# Side-chain swaps in a nanobody against a clostridial sigma factor

The site posed a problem of mixed chemistry: a largely helical surface where aromatic and aliphatic side chains lay among acids, amides and lysine. A binder had to cover the oily patches while accommodating their polar neighbours. The target was a sigma-70 family RNA polymerase sigma factor from Clostridium botulinum, possibly a single domain of it. All structures and binding outcomes here were computed, not measured.

Target sequence: MNYKDIENLVIEAKRGDDEALLKLMVQFKPFIFKTANSFNIKNYDTFDLVQIGYIALINAVDKYKVGSNSFSSYVYTTIKNCMKCTARNNKKHKNILSINSTINECESL

Starting nanobody: QVQLQESGGGLVQAGGSLRLSCAVSGITFSEAIFYWYRQAPGKQRELVAIILSNGLAVYADSAKGRFTISRDNTKNTVYLQMDNLKPEDTAVYYCNADYGYDEYWGQGTQVTVSS

This is the structural model for those sequences.
């Protein structure tokens, strides 16, 4: 998927188009899994990072300013930073509010 | 060792409802991410819905407002409630899971919606 296609999906996802959001989730799934795996090999803590990665992507769609830079560049940095912060805290998330709270804390760094 | 077993498919009239079930064994169910996919004859397999381990669900346009994905951690089962079914919903529906960086697929269950 090229830069323009990704930018268009972000525009539509911002408008509440869940199909566009699903396409973005599928597009970035390989990166999310690869990045999460880079912290640990096949344990519960790294899979919790996959959940963080998906939620970080969803929040990134909301916060990204279309046309400011590339969304891929923005989201790669955002996901990686949220995963690093979460992995160092070694917390297991039990619900979406806990995950969102952790993401917000990591973004203020 | 890991098994995803779909059930609840069948023949239904347009406007009717079906509830698909995916019984899961061999993983820690509460920590997995689950998907429903479907594939109509001669078409590419398409994602219908995703449900994260925390219960957050996202739907394709074809499903939104009519389908509901859910998970029951006490029964280790994922559901797809399908309401107001249309002939276009005719497909094989697959349960899919991500757990421990591995991907698992069920065998699928046929849904046929007659007009």
């Amino acid at each position: 998927m090229n830069y323009k296609d990704i930018e268009n999906l972000v525009i539509e996802a911002k408008r509440g188009d869940d199909e566009a959001l699903l396409k973005l989730m599928v597009q970035f799934k390989p990166f999310i899994f690869k990045t999460a795996n880079s912290f640990n090999i096949k344990n519960y803590d790294t899979f919790d990072l996959v959940q963080i990665g998906y939620i970080a992507l969803i929040n990134a769609v909301d916060k990204y300013k279309v046309g400011s830079n590339s969304f891929s560049s923005y989201v790669y940095t955002t996901i990686k930073n949220c995963m690093k912060c979460t992995a160092r805290n070694n917390k297991k998330h039990k619900n979406i509010l806990s995950i969102n709270s952790t993401i917000n804390e990591c973004e203020s760094l | 060792q890991v098994q995803l077993q779909e059930s609840g498919g069948g023949l239904v009239q347009a406007g009717g409802s079906l509830r698909l079930s995916c019984a899961v064994s061999g993983i820690t169910f509460s920590e997995a991410i689950f998907y429903w996919y479907r594939q109509a004859p001669g078409k590419q397999r398409e994602l219908v819905a995703i449900i994260l381990s925390n219960g957050l669900a996202v739907y394709a346009d074809s499903a939104k407002g009519r389908f509901t994905i859910s998970r029951d951690n006490t029964k280790n089962t994922v559901y797809l409630q399908m309401d107001n079914l249309k002939p276009e919903d005719t497909a094989v529906y697959y349960c899919n899971a991500d757990y421990g960086y591995d991907e698992y697929w069920g065998q699928g269950t046929q849904v046929t919606v007659s007009s």

Numbering runs sequentially along each chain, without an antibody scheme. Each step modified the best design so far, called the incumbent, and was compared with it.

## Step 1: p.Ala32Val and p.Asn54Leu

After p.Ala32Val in CDR1 and p.Asn54Leu in CDR2, the binder was predicted to hold the target about as tightly as the incumbent did. Ala32 had grazed target Phe47, while valine made no steady contact. Leu54 traded target Ile96 for Gln51, His93, Lys94, Asn95 and Ile99, adding a backbone hydrogen bond to Gln51. Elsewhere, binder Tyr101 lost its hydrogen bond to target Thr46. Neither swap was kept.

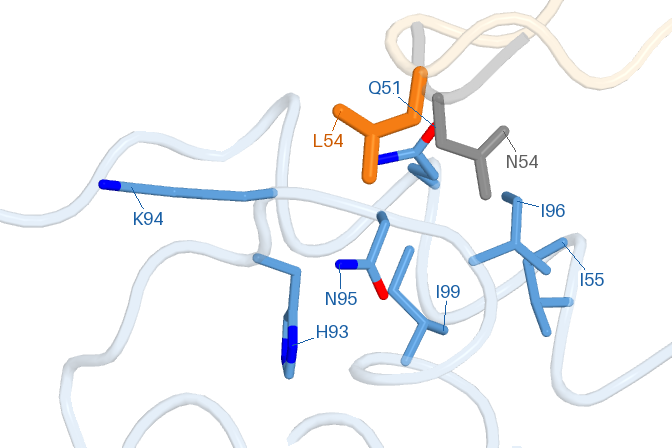
The p.Asn54Leu swap near target Gln51, Ile96 and Ile99, with the old side chain gray, the new one orange and target residues blue. Each close-up shows one of several predicted models, with close polar atoms joined by dashes; the text counts only contacts that most of the models share.

## Step 2: p.Tyr59Trp

The p.Tyr59Trp variant looked like a worse binder than the incumbent in the prediction. Tyr59, in CDR2, had only brushed target Asp18, Glu19 and Leu22. With the larger ring, the complex could not be placed reliably, which those faint contacts did not explain. Tyrosine stayed.

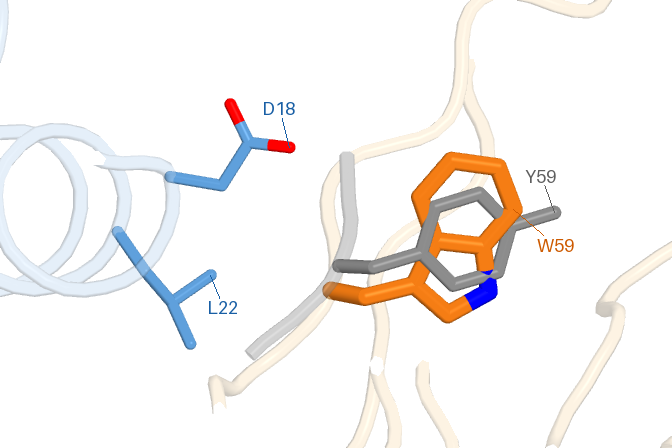
The p.Tyr59Trp swap beside target Asp18 and Leu22.

## Step 3: p.Asp98Tyr

Upon p.Asp98Tyr, the complex was predicted to form less readily. Asp98, in CDR3, had made a salt bridge with target Lys29 while lying against Phe33 and Phe47. Tyrosine might have suited those rings, but it removed the charge and added bulk, and no dependable pose emerged. Aspartate was retained.

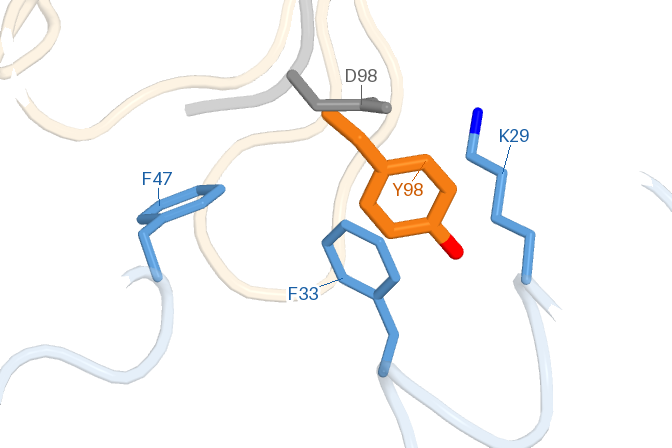
The p.Asp98Tyr swap among target Lys29, Phe33 and Phe47.

## Step 4: p.Tyr99Phe

As a result of p.Tyr99Phe, predicted affinity was lost. This CDR3 tyrosine had made only glancing contact with target Phe47, yet removing its hydroxyl left the binding geometry uncertain. The contacts offered no reason, and the swap was dropped.

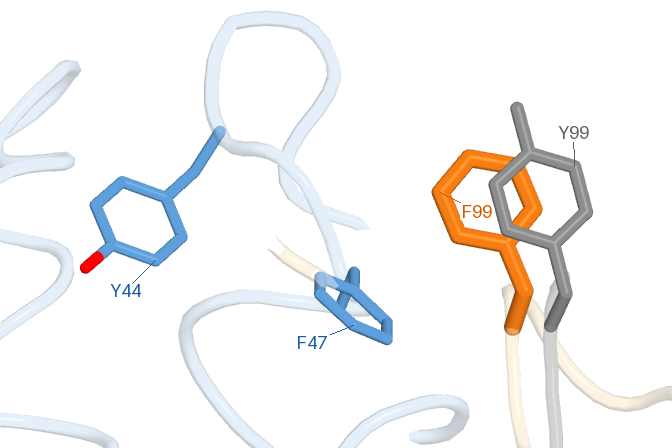
The p.Tyr99Phe swap near target Tyr44 and Phe47.

## Step 5: p.Tyr101Phe

After p.Tyr101Phe, the modelled binder held the target more tightly than the incumbent did. Tyr101, in CDR3, had rested against target Asn37, Lys42 and Thr46, hydrogen-bonding to the threonine. Phenylalanine gave up that bond and Lys42 but reached Ala36, Phe47 and Val50. In this background, the nonpolar ring apparently settled better into the hydrophobic patch. The variant became the incumbent.

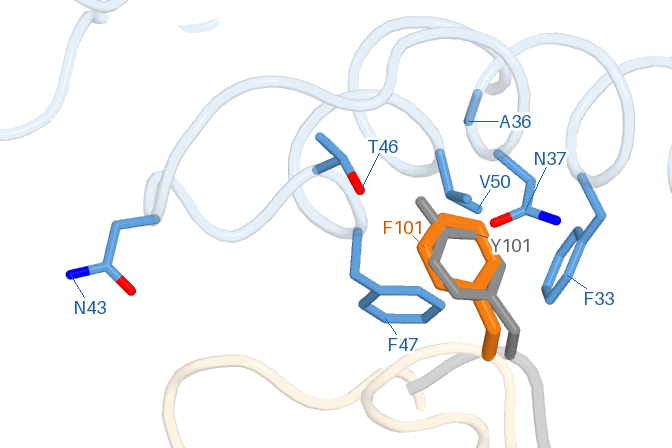
The p.Tyr101Phe swap with target Ala36, Asn37, Thr46, Phe47 and Val50.

## Step 6: p.Tyr35Thr

The p.Tyr35Thr variant was predicted to be a far worse binder than the incumbent. Tyr35, in CDR1, had hydrogen-bonded to target Lys29 and Tyr54. Threonine also carries a hydroxyl, but probably on too short a side chain to reach them. No reliable complex was obtained, and tyrosine stayed.

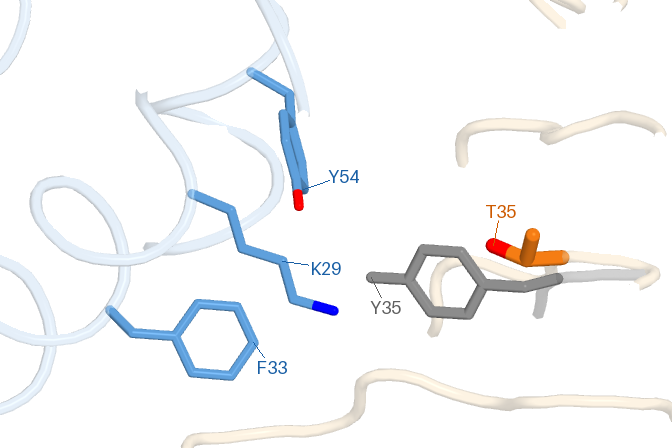
The p.Tyr35Thr swap near target Lys29, Phe33 and Tyr54.

## Step 7: p.Glu31Lys and p.Gly100Asp

Upon p.Glu31Lys and p.Gly100Asp together, the modelled complex formed far more readily. In CDR1, Glu31 had faced the like charge of target Asp45, whereas lysine formed salt bridges with Asp45 and Asp48. In CDR3, Gly100 had skimmed target Phe47, and aspartate now put a negative charge near Asp45. Binder Asn54 also gained a backbone hydrogen bond to target Gln51. Turning repulsion into attraction at position 31 was a plausible explanation, but this step could not apportion credit. Both swaps were carried forward.

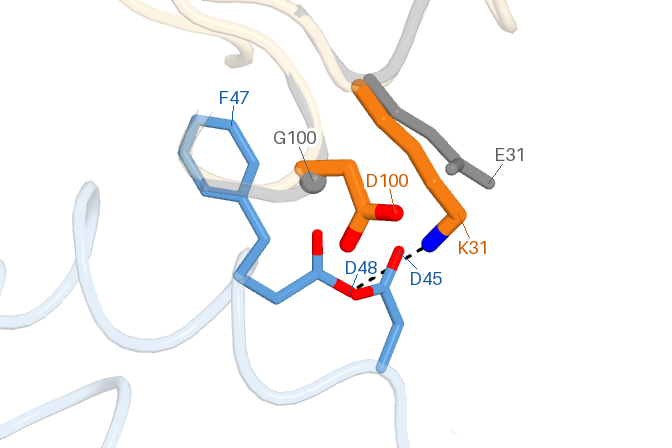
The p.Glu31Lys and p.Gly100Asp swaps around target Asp45, Phe47 and Asp48.

## Step 8: p.Ala32Gly

As a result of p.Ala32Gly, predicted affinity was neither gained nor lost. Removing this CDR1 methyl group ended a marginal contact with target Phe47. Consistent with step 1, the position seemed to contribute little, and the incumbent stood.

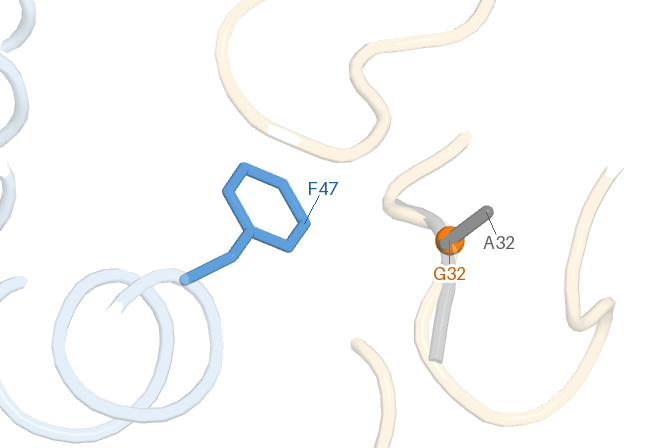
The p.Ala32Gly swap beside target Phe47.

## Step 9: p.Tyr99Leu

After p.Tyr99Leu, the binder was expected to hold the target far more loosely than the incumbent did. Leucine pressed against target Phe47, which tyrosine had hardly met, but binder Asn54 lost its backbone hydrogen bond to target Gln51. Since phenylalanine had also fared worse, the whole phenol side chain may have helped to shape CDR3. Tyr99 was kept.

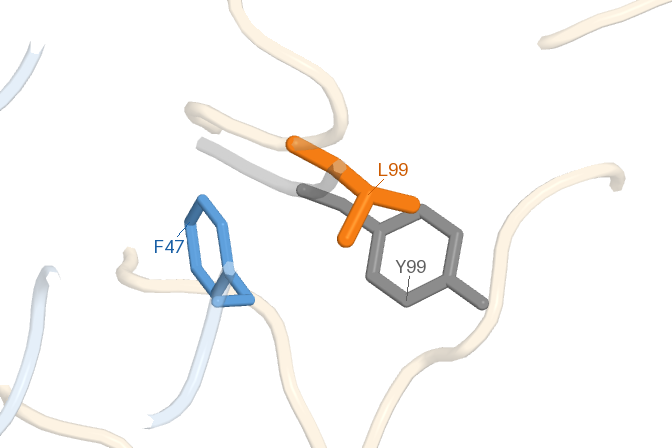
The p.Tyr99Leu swap next to target Phe47.

## Step 10: p.Phe101Tyr

The p.Phe101Tyr variant looked, as modelled, like neither a better nor a worse binder than the incumbent. The ring kept target Phe33, Ala36, Asn37, Thr46 and Phe47 but lost Val50. Tyrosine added hydrogen bonds to Thr46 and the nearby target backbone, perhaps offsetting the cost of burying a hydroxyl. The advantage of phenylalanine in step 5 thus seemed to depend on background. Phe101 remained.

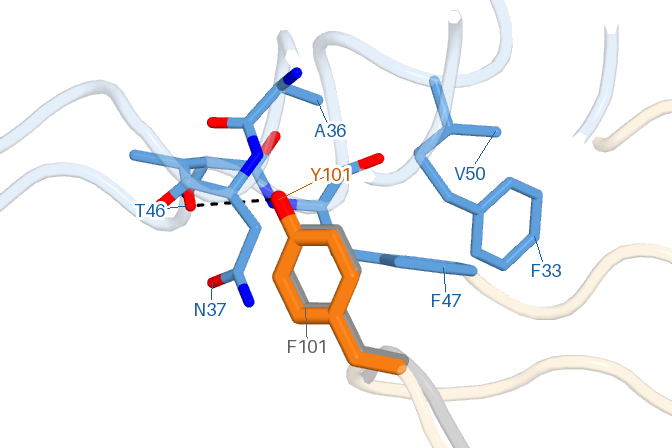
The p.Phe101Tyr swap among target Phe33, Ala36, Asn37, Thr46, Phe47 and Val50.

## Step 11: p.Tyr59Trp

Upon p.Tyr59Trp, now in a binder carrying Lys31, Asp100 and Phe101, the complex was predicted to form more readily. Tryptophan only brushed target Asp18 and Leu22, much as tyrosine had. Elsewhere, binder Ile33 regained target Phe47 and Gln51. Binder Asp61 lost both a backbone hydrogen bond and an unfavorable charge pairing with target Glu19, while binder Glu46 came near that acid. The benefit, opposite to step 2, may have come from a small shift in how the nanobody sat. Trp59 joined the incumbent.

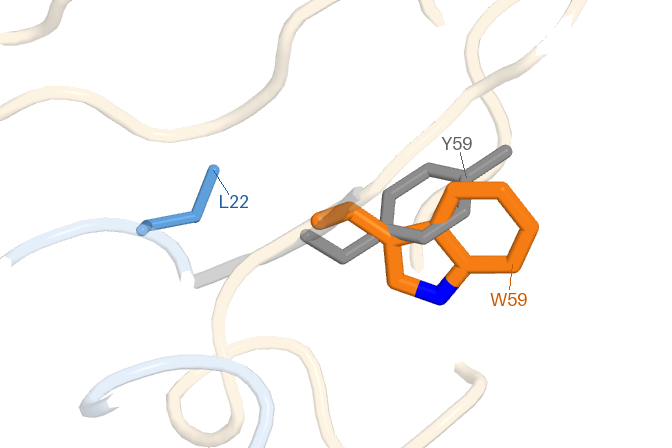
The p.Tyr59Trp swap beside target Leu22.

## Step 12: p.Asp100Asn

As a result of p.Asp100Asn, a great deal of predicted affinity was lost. The neutral amide removed an apparent repulsion with target Asp45 and merely grazed Phe47, so the contacts did not account for the loss. The carboxylate may have supported CDR3 or the neighbouring binder charges, a caution against crediting Lys31 alone for step 7. Asp100 stayed.

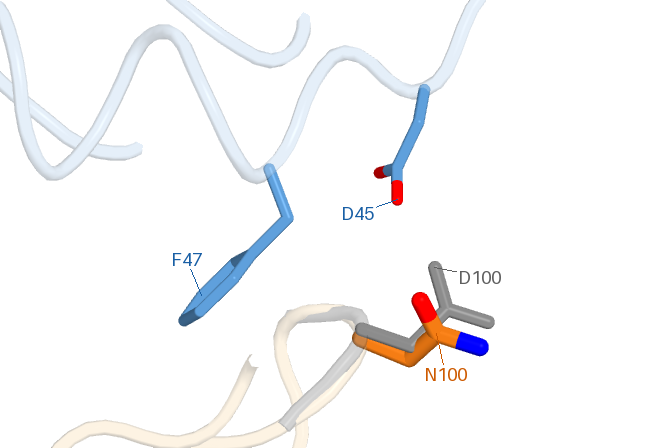
The p.Asp100Asn swap near target Asp45 and Phe47.

## Step 13: p.Asn54Leu and p.Phe101Leu

After p.Asn54Leu and p.Phe101Leu, the modelled binder held on more loosely than the incumbent did. Leu54 kept target Ile99 but lacked the backbone hydrogen bond to Gln51. Leu101 touched target Phe33, Asn37 and Phe47 but gave up Ala36, Thr46 and Val50, suggesting that it filled the patch less fully than a ring. Binder Lys31 also lost its salt bridge to target Asp48. Neither swap could be blamed alone, and both were discarded.

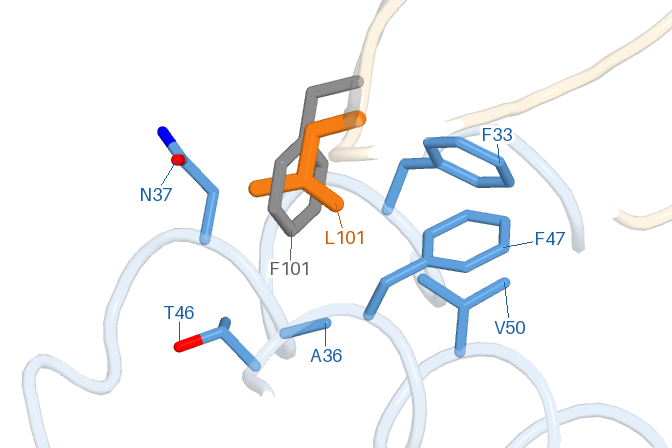
The p.Phe101Leu swap with target Phe33, Ala36, Asn37, Thr46, Phe47 and Val50.

## Step 14: p.Asp98Arg

The p.Asp98Arg variant looked like a far worse binder than the incumbent, with no trustworthy predicted pose. Arginine put a long, positive side chain where aspartate had paired with target Lys29 beside Phe33 and Phe47. Together with step 3, this suggested a need for a compact acid. Asp98 was retained.

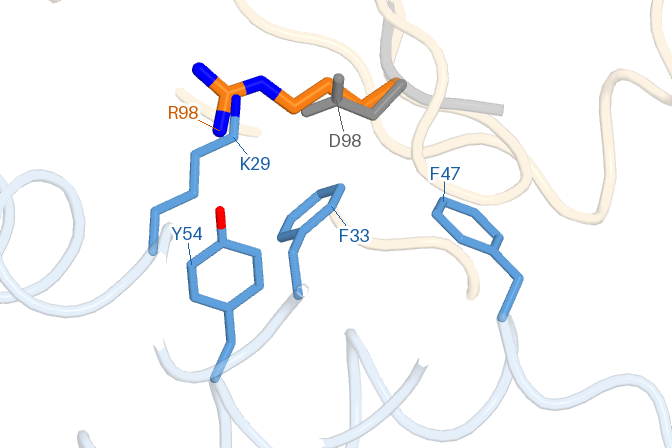
The p.Asp98Arg variant laid onto the earlier design's pose, with target Lys29, Phe33, Phe47 and Tyr54.

## Step 15: p.Lys31Arg and p.Tyr35Ser

Upon p.Lys31Arg and p.Tyr35Ser, the complex was predicted to form far less readily, and its geometry was unresolved. Arginine preserved the charge that had paired with target Asp45 and Asp48, while serine probably could not reach target Tyr54 as Tyr35 had. Step 6 made the shortened side chain the likelier cause, but arginine was never tested alone. Neither swap was kept.

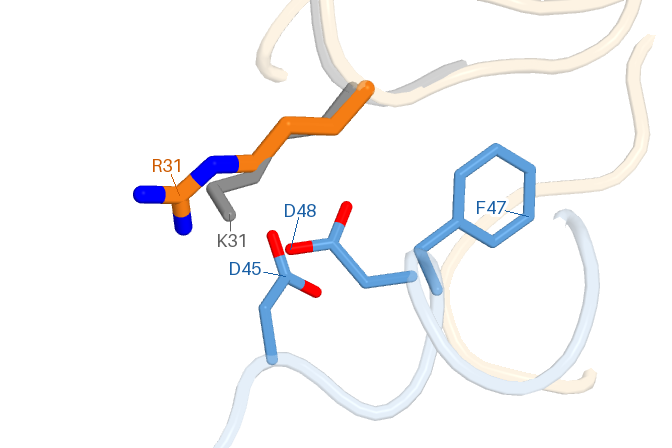
The p.Lys31Arg swap near target Asp45, Phe47 and Asp48.

## Step 16: p.Ile33Thr

As a result of p.Ile33Thr, predicted affinity fell steeply. Ile33, in CDR1, had nestled against target Phe47, Val50, Gln51 and Tyr54. Threonine is similarly branched but smaller and polar, and presumably suited this largely hydrophobic surface poorly. The variant could not be placed with confidence, and isoleucine stayed.

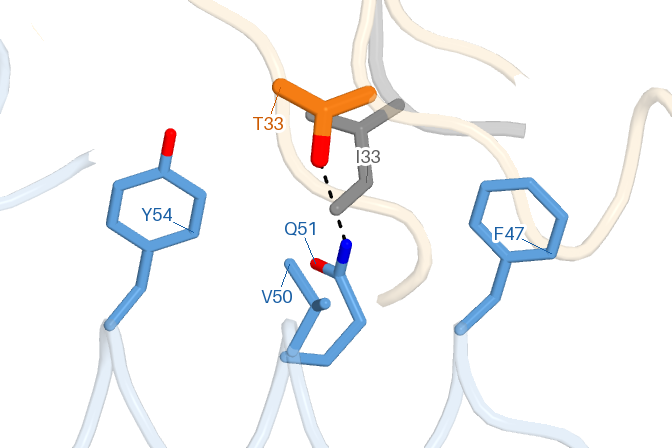
The p.Ile33Thr swap among target Phe47, Val50, Gln51 and Tyr54.

## Step 17: p.Phe101Tyr

After p.Phe101Tyr, this time alongside Trp59, the binder was predicted to hold on about as tightly as the incumbent did. Tyrosine again lost target Val50 and hydrogen-bonded to Thr46 and the surrounding backbone, and here it added contact with Phe33. The trade appeared even, so Phe101 remained.

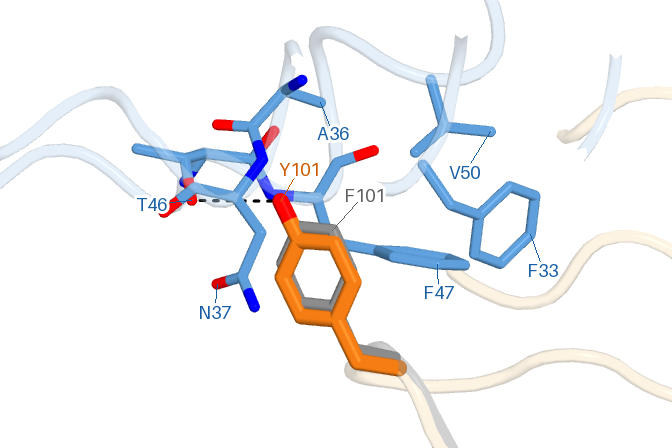
The p.Phe101Tyr swap with target Phe33, Ala36, Asn37, Thr46, Phe47 and Val50.

## The resulting design

The best design came from step 11 and carried p.Glu31Lys, p.Tyr59Trp, p.Gly100Asp and p.Tyr101Phe. It was predicted to bind far better than the starting nanobody, with a confidently modelled interface.

Final sequence: QVQLQESGGGLVQAGGSLRLSCAVSGITFSKAIFYWYRQAPGKQRELVAIILSNGLAVWADSAKGRFTISRDNTKNTVYLQMDNLKPEDTAVYYCNADYDFDEYWGQGTQVTVSS

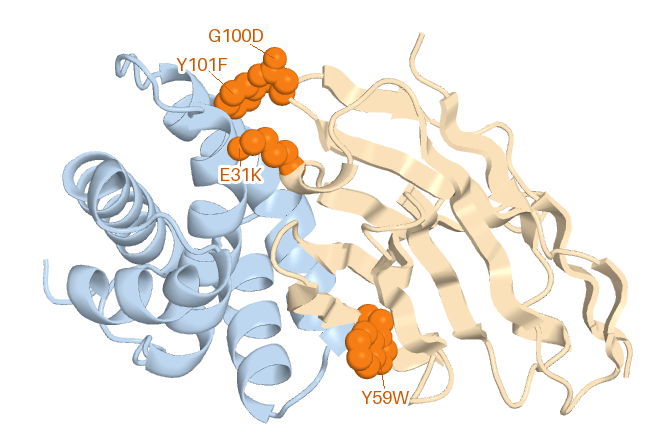
The whole final complex, with the target pale blue, the binder pale orange and side chains that differ from the start as orange spheres.

## What this target wants from a binder

The predictions favored hydrophobic cover around target Phe47 and Val50, supplied by binder Ile33 and an aromatic ring at position 101. Phenylalanine or tyrosine served equally there in later backgrounds. Around that patch, they favored binder Asp98 against target Lys29, the long reach of binder Tyr35 to target Tyr54, and binder Lys31 against target Asp45 and Asp48, introduced together with binder Asp100.

Binder Leu47, Ile50, Leu52, Leu56 and Val58 covered the nonpolar surface running from target Leu21 and Leu22 to Tyr54 and Ile55, while binder Ser53 and Asn54 hydrogen-bonded to target Gln51. Of these, only Asn54 was varied, and never alone.

The predictions disfavored threonine at binder position 33, short hydroxyl side chains at 35, and bulky neutral or positive residues at 98. They also disfavored replacing binder Tyr99 or neutralizing Asp100, although neither made an obviously helpful contact. Position 32 tolerated small changes, and Trp59 was favored only once the swaps at 31, 100 and 101 were in place.